Target, a thioesterase domain-containing protein: MIFPPDLSLDSLNQMGKNTMTDFLDIRFTQIGEDFLEATMPVTDKTKQPLGLLHGGANVVLAETLGSVAATLTVDTSRQHCVGLEINANHLKSVRDGLVRGVTKPIHLGKKTQVWEIKIYNGHDELTCISRITMAIIDKK

Starting nanobody binder, numbered sequentially along its chain: DVQLQASGGGSVQAGGSLRLSCVASQNLAPNYVVGWYRQVPGSQRERVALIFFGFPDYAGSVEGRFTISRDNAKNSIYLQMNNLKPEDSAVYYCRAARRDAYWGQGTQVTVSS

All structures and binding outcomes here are computed predictions, not measurements.

## Round 1

How would you describe the impact of the binder replacements R98F and R99K on binding?

Result: Positive, most likely. In CDR3, R98 lay against target D75, whereas F98 rests on target T73 and V74. K99 hydrogen-bonds to the target's T73 backbone, where R99 had no lasting partner. The nonpolar ring, the new bond or both may help. Both replacements enter the running best.

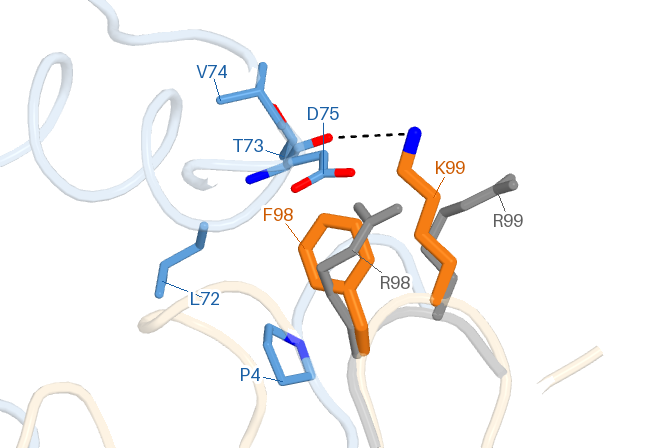
R98F and R99K near target T73, V74 and D75, with old side chains gray, new ones orange and target residues blue. Dashes in these pictures mark polar contacts in a single prediction; the text counts only contacts that most of the models share.

## Round 2

If built, would the L50V and A97V variant beat the running best?

Result: Probably not; it is predicted to fall short. CDR2 position 50 only grazes the target either way. In CDR3, A97 touched target P5, and the bulkier valine also reaches P4 and D6. Binder F52 loses target M15, but the contacts do not clearly explain the decline. Neither replacement stays.

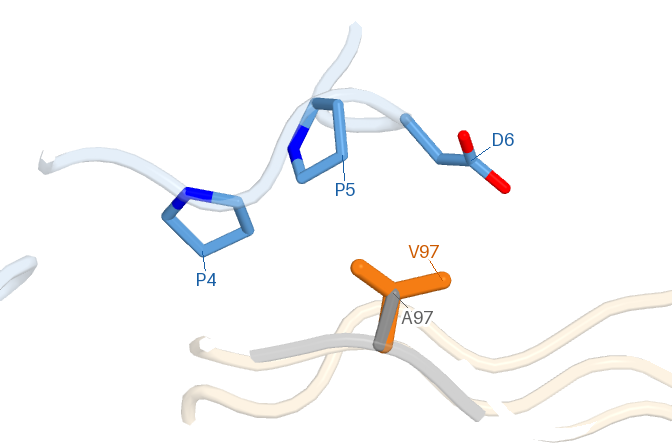
A97V beside target P4, P5 and D6.

## Round 3

What are F53R, D57R and F98L likely to do to binding?

Result: Likely diminish it greatly. The variant cannot be placed reliably. Binder F53 had covered target M15, T71 and T76, and binder D57 had hydrogen-bonded to target S8. Removing two rings while adding two arginines may spoil the fit. The running best stands.

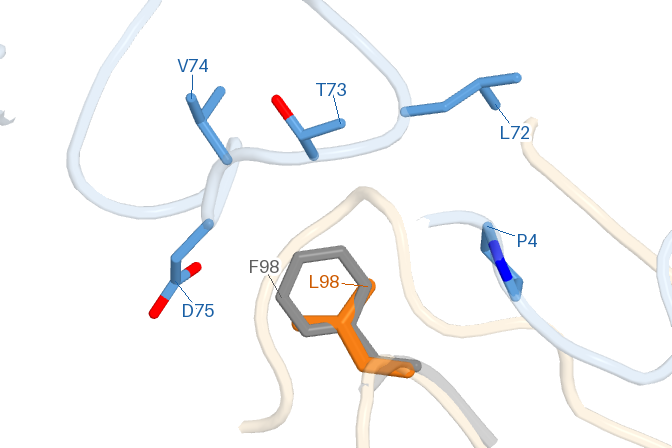
F98L near target T73 and V74, overlaid on the earlier design's pose.

## Round 4

Is predicted binding lower or higher after F52L, F53M and D57E?

Result: Much lower. In CDR2, F52 had nestled among target L7, S11, L12, M15 and L72, a mostly hydrophobic patch. Leucine may be too small to fill it, though no dependable complex emerges to show this. All three are dropped.

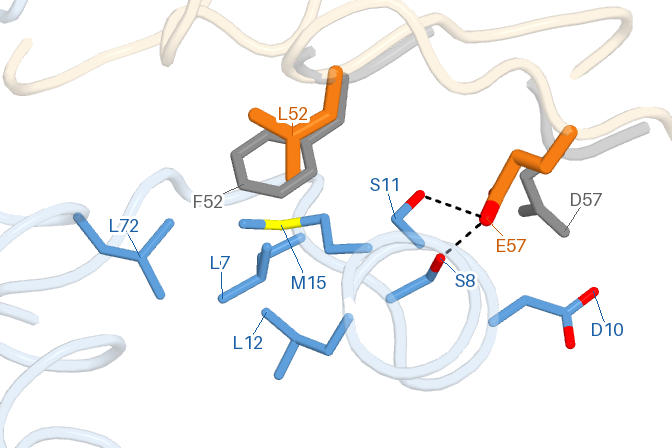
F52L and D57E with target L7, S8, D10, M15 and L72.

## Round 5

Would F52W and F55Y strengthen the binder's grip?

Result: No, predicted binding stays roughly where it was. W52 covers the same patch as F52. Nearby in CDR2, Y55 preserves the backbone hydrogen bond to target S11 and the packing against S11, Q14 and M15. Binder F53 loses target M15 and T71. Larger aromatics seem tolerated, but neither is adopted.

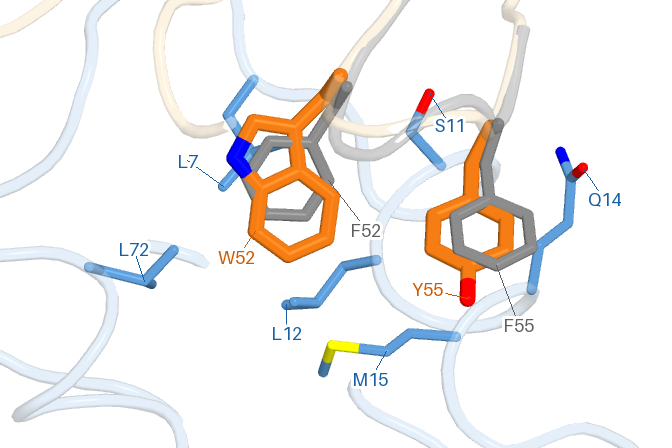
F52W and F55Y against target L7, S11, Q14, M15 and L72.

## Round 6

What do F52R, F53R and K99E do to binding?

Result: They are predicted to impair it severely. With no trustworthy structure, the cause is uncertain, but burying arginines beside target L7, M15 and L72 should be costly. K99E also reverses a charge in CDR3. None is kept.

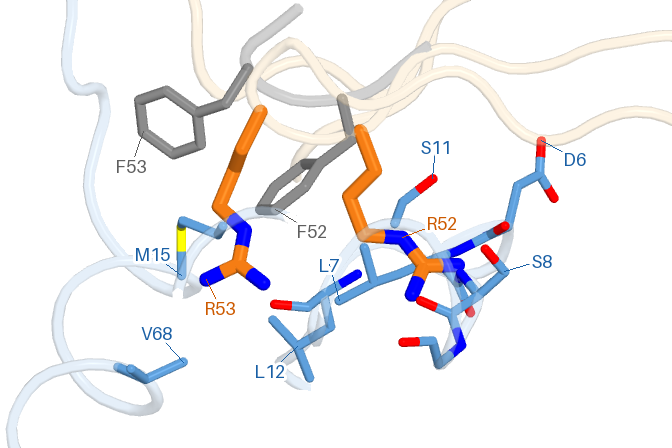
F52R and F53R near target L7, L12 and M15, superimposed on the earlier pose.

## Round 7

How would you describe the impact of A29S, F52L and F98R?

Result: Strongly negative, most likely. S29 in CDR1 adds a hydrogen bond to target D75, but L52 loses target L12, M15 and L72, and R98 exchanges target T73 for D75. Binder P56 also loses its backbone bond to target Q14. The missing packing plausibly outweighs the new bond, and the variant is set aside.

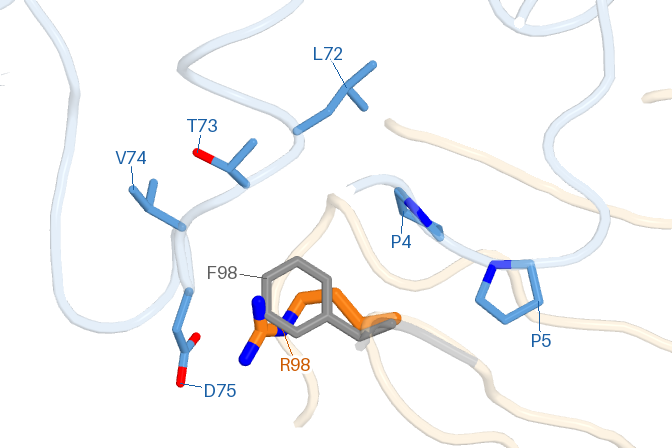
F98R beside target T73, V74 and D75.

## Round 8

Would a variant with P30S and F98R outperform the running best?

Result: Probably not; it is predicted to bind less well. In CDR1, S30 trades proline's packing against target T76 and S77 for a backbone hydrogen bond to T76. R98 bonds to the target's V74 backbone and leans on D75, but the ring's packing and binder K99's hydrogen bond disappear. The new polar contacts apparently fail to compensate, and neither replacement stays.

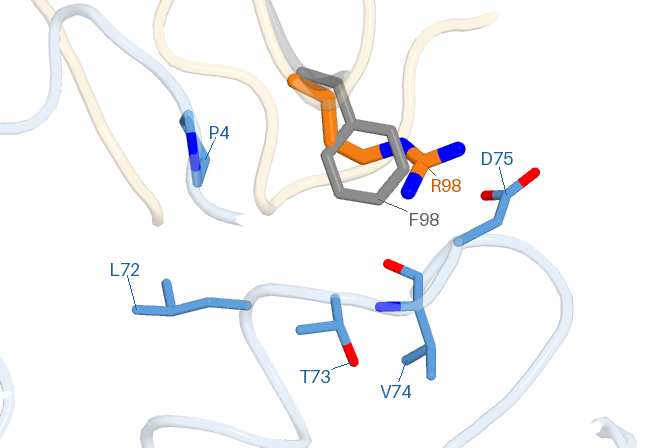
F98R with target P4, T73, V74 and D75.

## Round 9

What are A29S and F98S likely to do to binding?

Result: Likely reduce it sharply. The binder's placement becomes uncertain. A29 had touched target D75, T76 and S77, and serine is a modest change there. At binder position 98, however, it probably cannot replace a ring lying across target T73 and V74. Both are discarded.

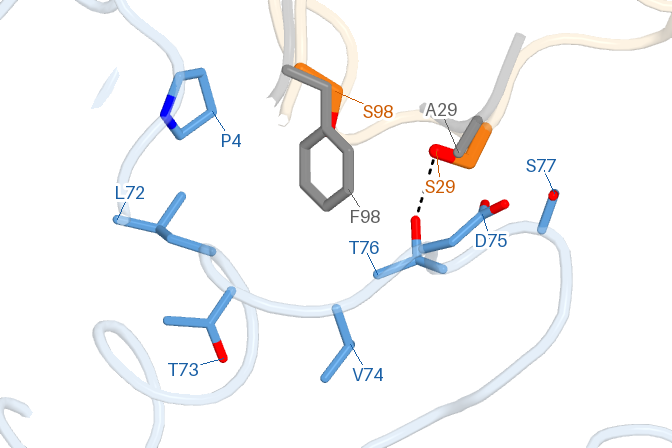
F98S and A29S along target T73 through S77.

## Round 10

Is modelled binding lower or higher after A29P, L50F and F55Y?

Result: Far lower. No reliable arrangement is found. Proline may constrain CDR1, and phenylalanine may crowd the spot where L50 just brushed target D6. F55Y, tolerated in round 5, is the weaker suspect. The running best is unchanged.

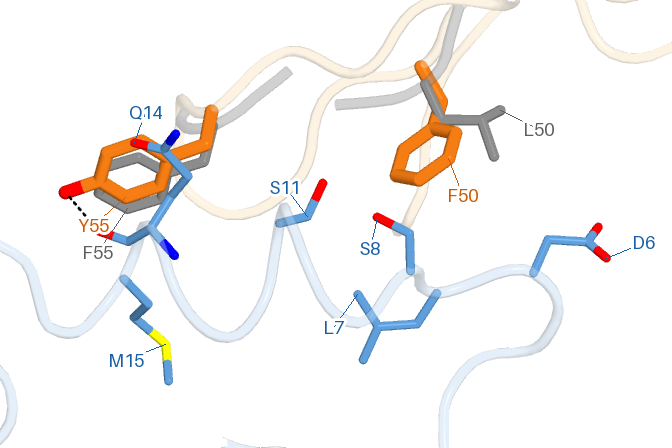
F55Y and L50F near target D6, S11, Q14 and M15.

## Round 11

Would N31F and R95Q tighten the binder's hold?

Result: No, the predicted hold is far weaker. In CDR1, N31 had hydrogen-bonded to target T76 and the backbone of T71 and V74. In CDR3, R95 had formed a salt bridge with target D6. The new contacts are unresolved, but phenylalanine lacks the amide and glutamine lacks the charge, so either loss could matter. Neither is retained.

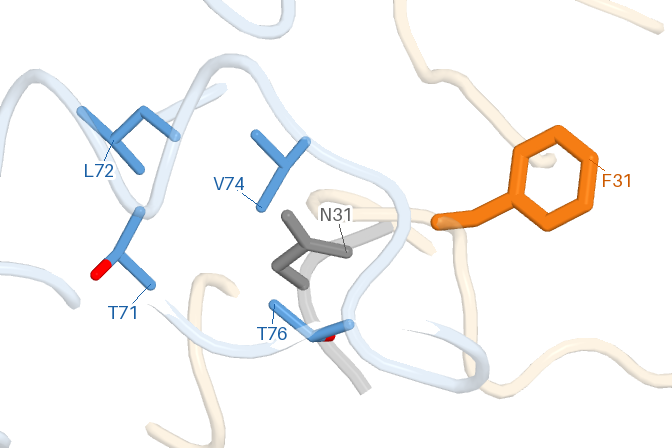
N31F near target T71, V74 and T76, laid over the earlier pose.

## Round 12

What do F53M, F55Y and D100G do to binding?

Result: They are predicted to enhance it. M53 only skims target M15, giving up the ring's contacts with target T71 and T76. Y55 keeps the contacts of F55, and CDR3 position 100 has no steady partner before or after. Binder F98 gains target P4 and loses T73. These shifts do not readily explain the gain. All three join the running best.

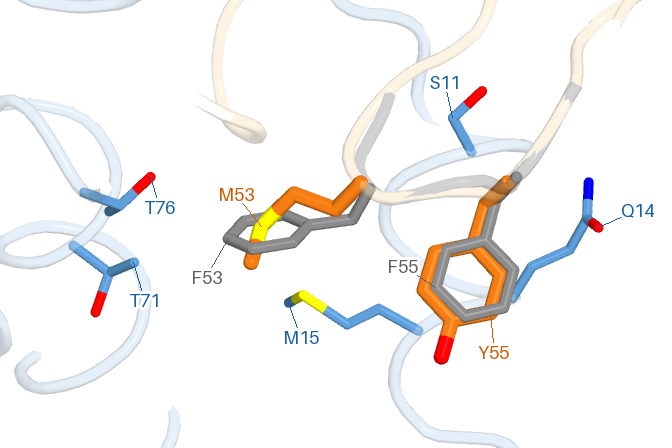
F55Y and F53M with target S11, Q14, M15, T71 and T76.

## Round 13

How would you describe the impact of N31R, F52R and Y55F?

Result: Very negative, most likely. No convincing complex emerges. Y55F merely restores the starting residue, so suspicion falls on the arginines: one replaces N31's compact hydrogen-bonding group, and the other brings charge to the patch around target L7 and L72. All are dropped.

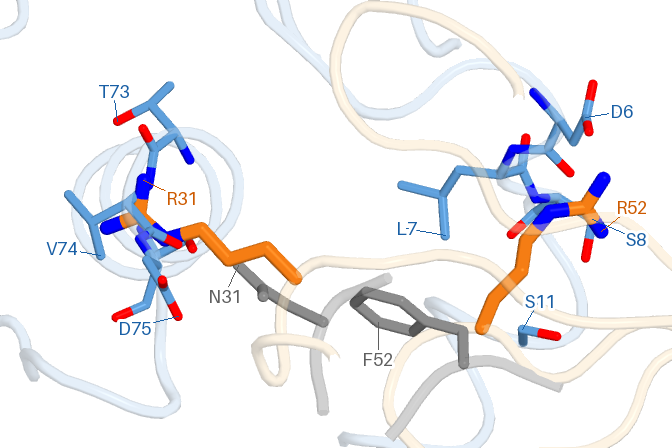
N31R and F52R near target L7, S11, T71 and V74, overlaid on the earlier pose.

## Round 14

If built, would the A29Q and Y55Q variant beat the running best?

Result: Probably not; it is expected to fall far short. Its binding geometry is unclear. Glutamine may be too long where A29 met target D75 and S77, and it lacks the flat face Y55 laid against target S11, Q14 and M15. Neither goes forward.

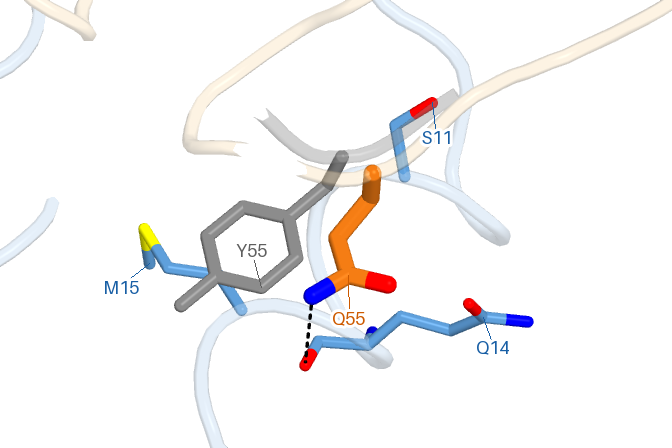
Y55Q beside target S11, Q14 and M15.

## Round 15

What are A29S and N31M likely to do to binding?

Result: Likely enhance it. S29 swaps alanine's packing for a hydrogen bond to target D75. M31 gives up asparagine's hydrogen bonds and lies against target L72, D75 and T76, while binder F52 regains target M15. A flexible nonpolar chain reaching target L72 may repay the lost bonds, though neither replacement can be credited alone. Both enter the running best.

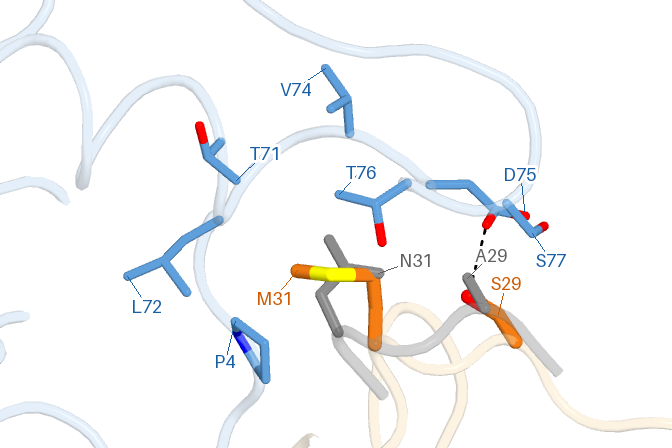
N31M and A29S with target L72, D75, T76 and S77.

## Round 16

Is computed binding lower or higher after M31L and F98Y?

Result: Much lower. Although both changes are conservative, the variant has no well-defined position on the target. Branched leucine may fit poorly where methionine reached target L72, or tyrosine's hydroxyl may be awkward where F98 met target P4 and D75. Neither is kept.

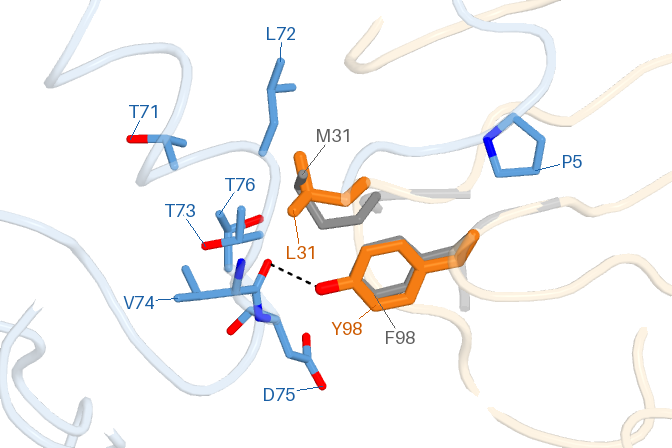
M31L and F98Y near target P5, L72, D75 and T76.

## Round 17

Would F52A, Y55K and P56A strengthen the grip?

Result: No, they are expected to weaken it greatly. CDR2 loses both rings that touched target M15, along with the proline whose backbone bonded to target Q14. Reduced hydrophobic packing and a looser loop are plausible causes, but the structure is too uncertain to tell. The running best stands.

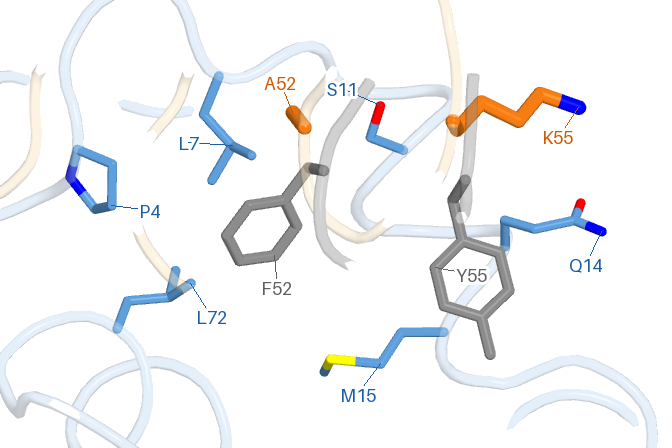
F52A and Y55K with target L7, Q14, M15 and L72.

## Round 18

What do V33P and L50I do to binding?

Result: They are predicted to impair it badly. V33 in CDR1 had rested on target D6 and L7, while L50 only grazed D6. The new contacts cannot be read reliably, but proline may distort the binder's backbone here. Both are discarded.

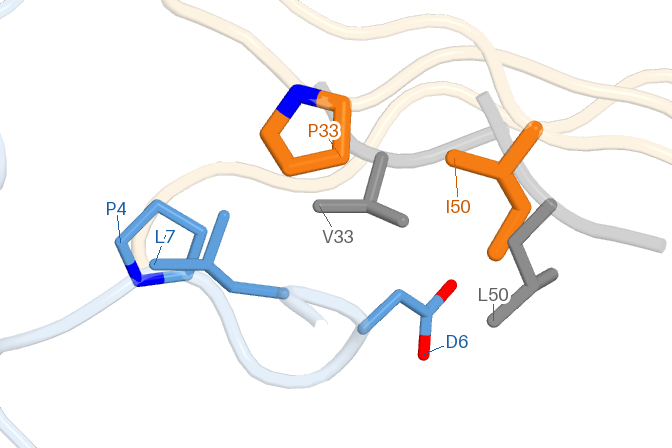
V33P and L50I near target P4, D6 and L7.

## What the predictions favor

The overall best comes from round 15 and carries A29S, N31M, F53M, F55Y, R98F, R99K and D100G. Its interface is modelled with confidence, and it is predicted to bind far better than the start.

Final sequence: DVQLQASGGGSVQAGGSLRLSCVASQNLSPMYVVGWYRQVPGSQRERVALIFMGYPDYAGSVEGRFTISRDNAKNSIYLQMNNLKPEDSAVYYCRAAFKGAYWGQGTQVTVSS

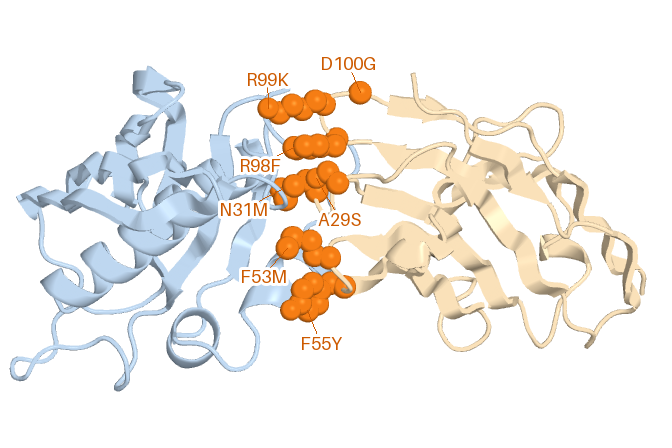
The final complex, with the target pale blue, the binder pale orange and side chains that differ from the start as orange spheres.

Every round combines replacements, so preferences at single positions are inferences. The predictions favor three binder aromatics: phenylalanine at 52 (tryptophan is tolerated) against target L7, M15 and L72; tyrosine or phenylalanine at 55 against target S11, Q14 and M15; and phenylalanine at 98 by target P4 and D75. In CDR1, they favor flexible M31 paired with small, polar S29, and retain V33 against target D6 and L7.

Polar contacts complete the interface. Target D6 takes a salt bridge from binder R95 and a hydrogen bond from framework Y37. The binder's backbone at 55 and 56 bonds to target S11 and Q14, and binder K99 bonds to the target's T73 backbone.

The predictions disfavor variants with nonaromatic residues at binder positions 52, 55 or 98, arginine at 31 or 53, or proline at 29 or 33. Even conservative pairs such as M31L with F98Y can fare badly, and extra contacts alone do not ensure better predicted binding.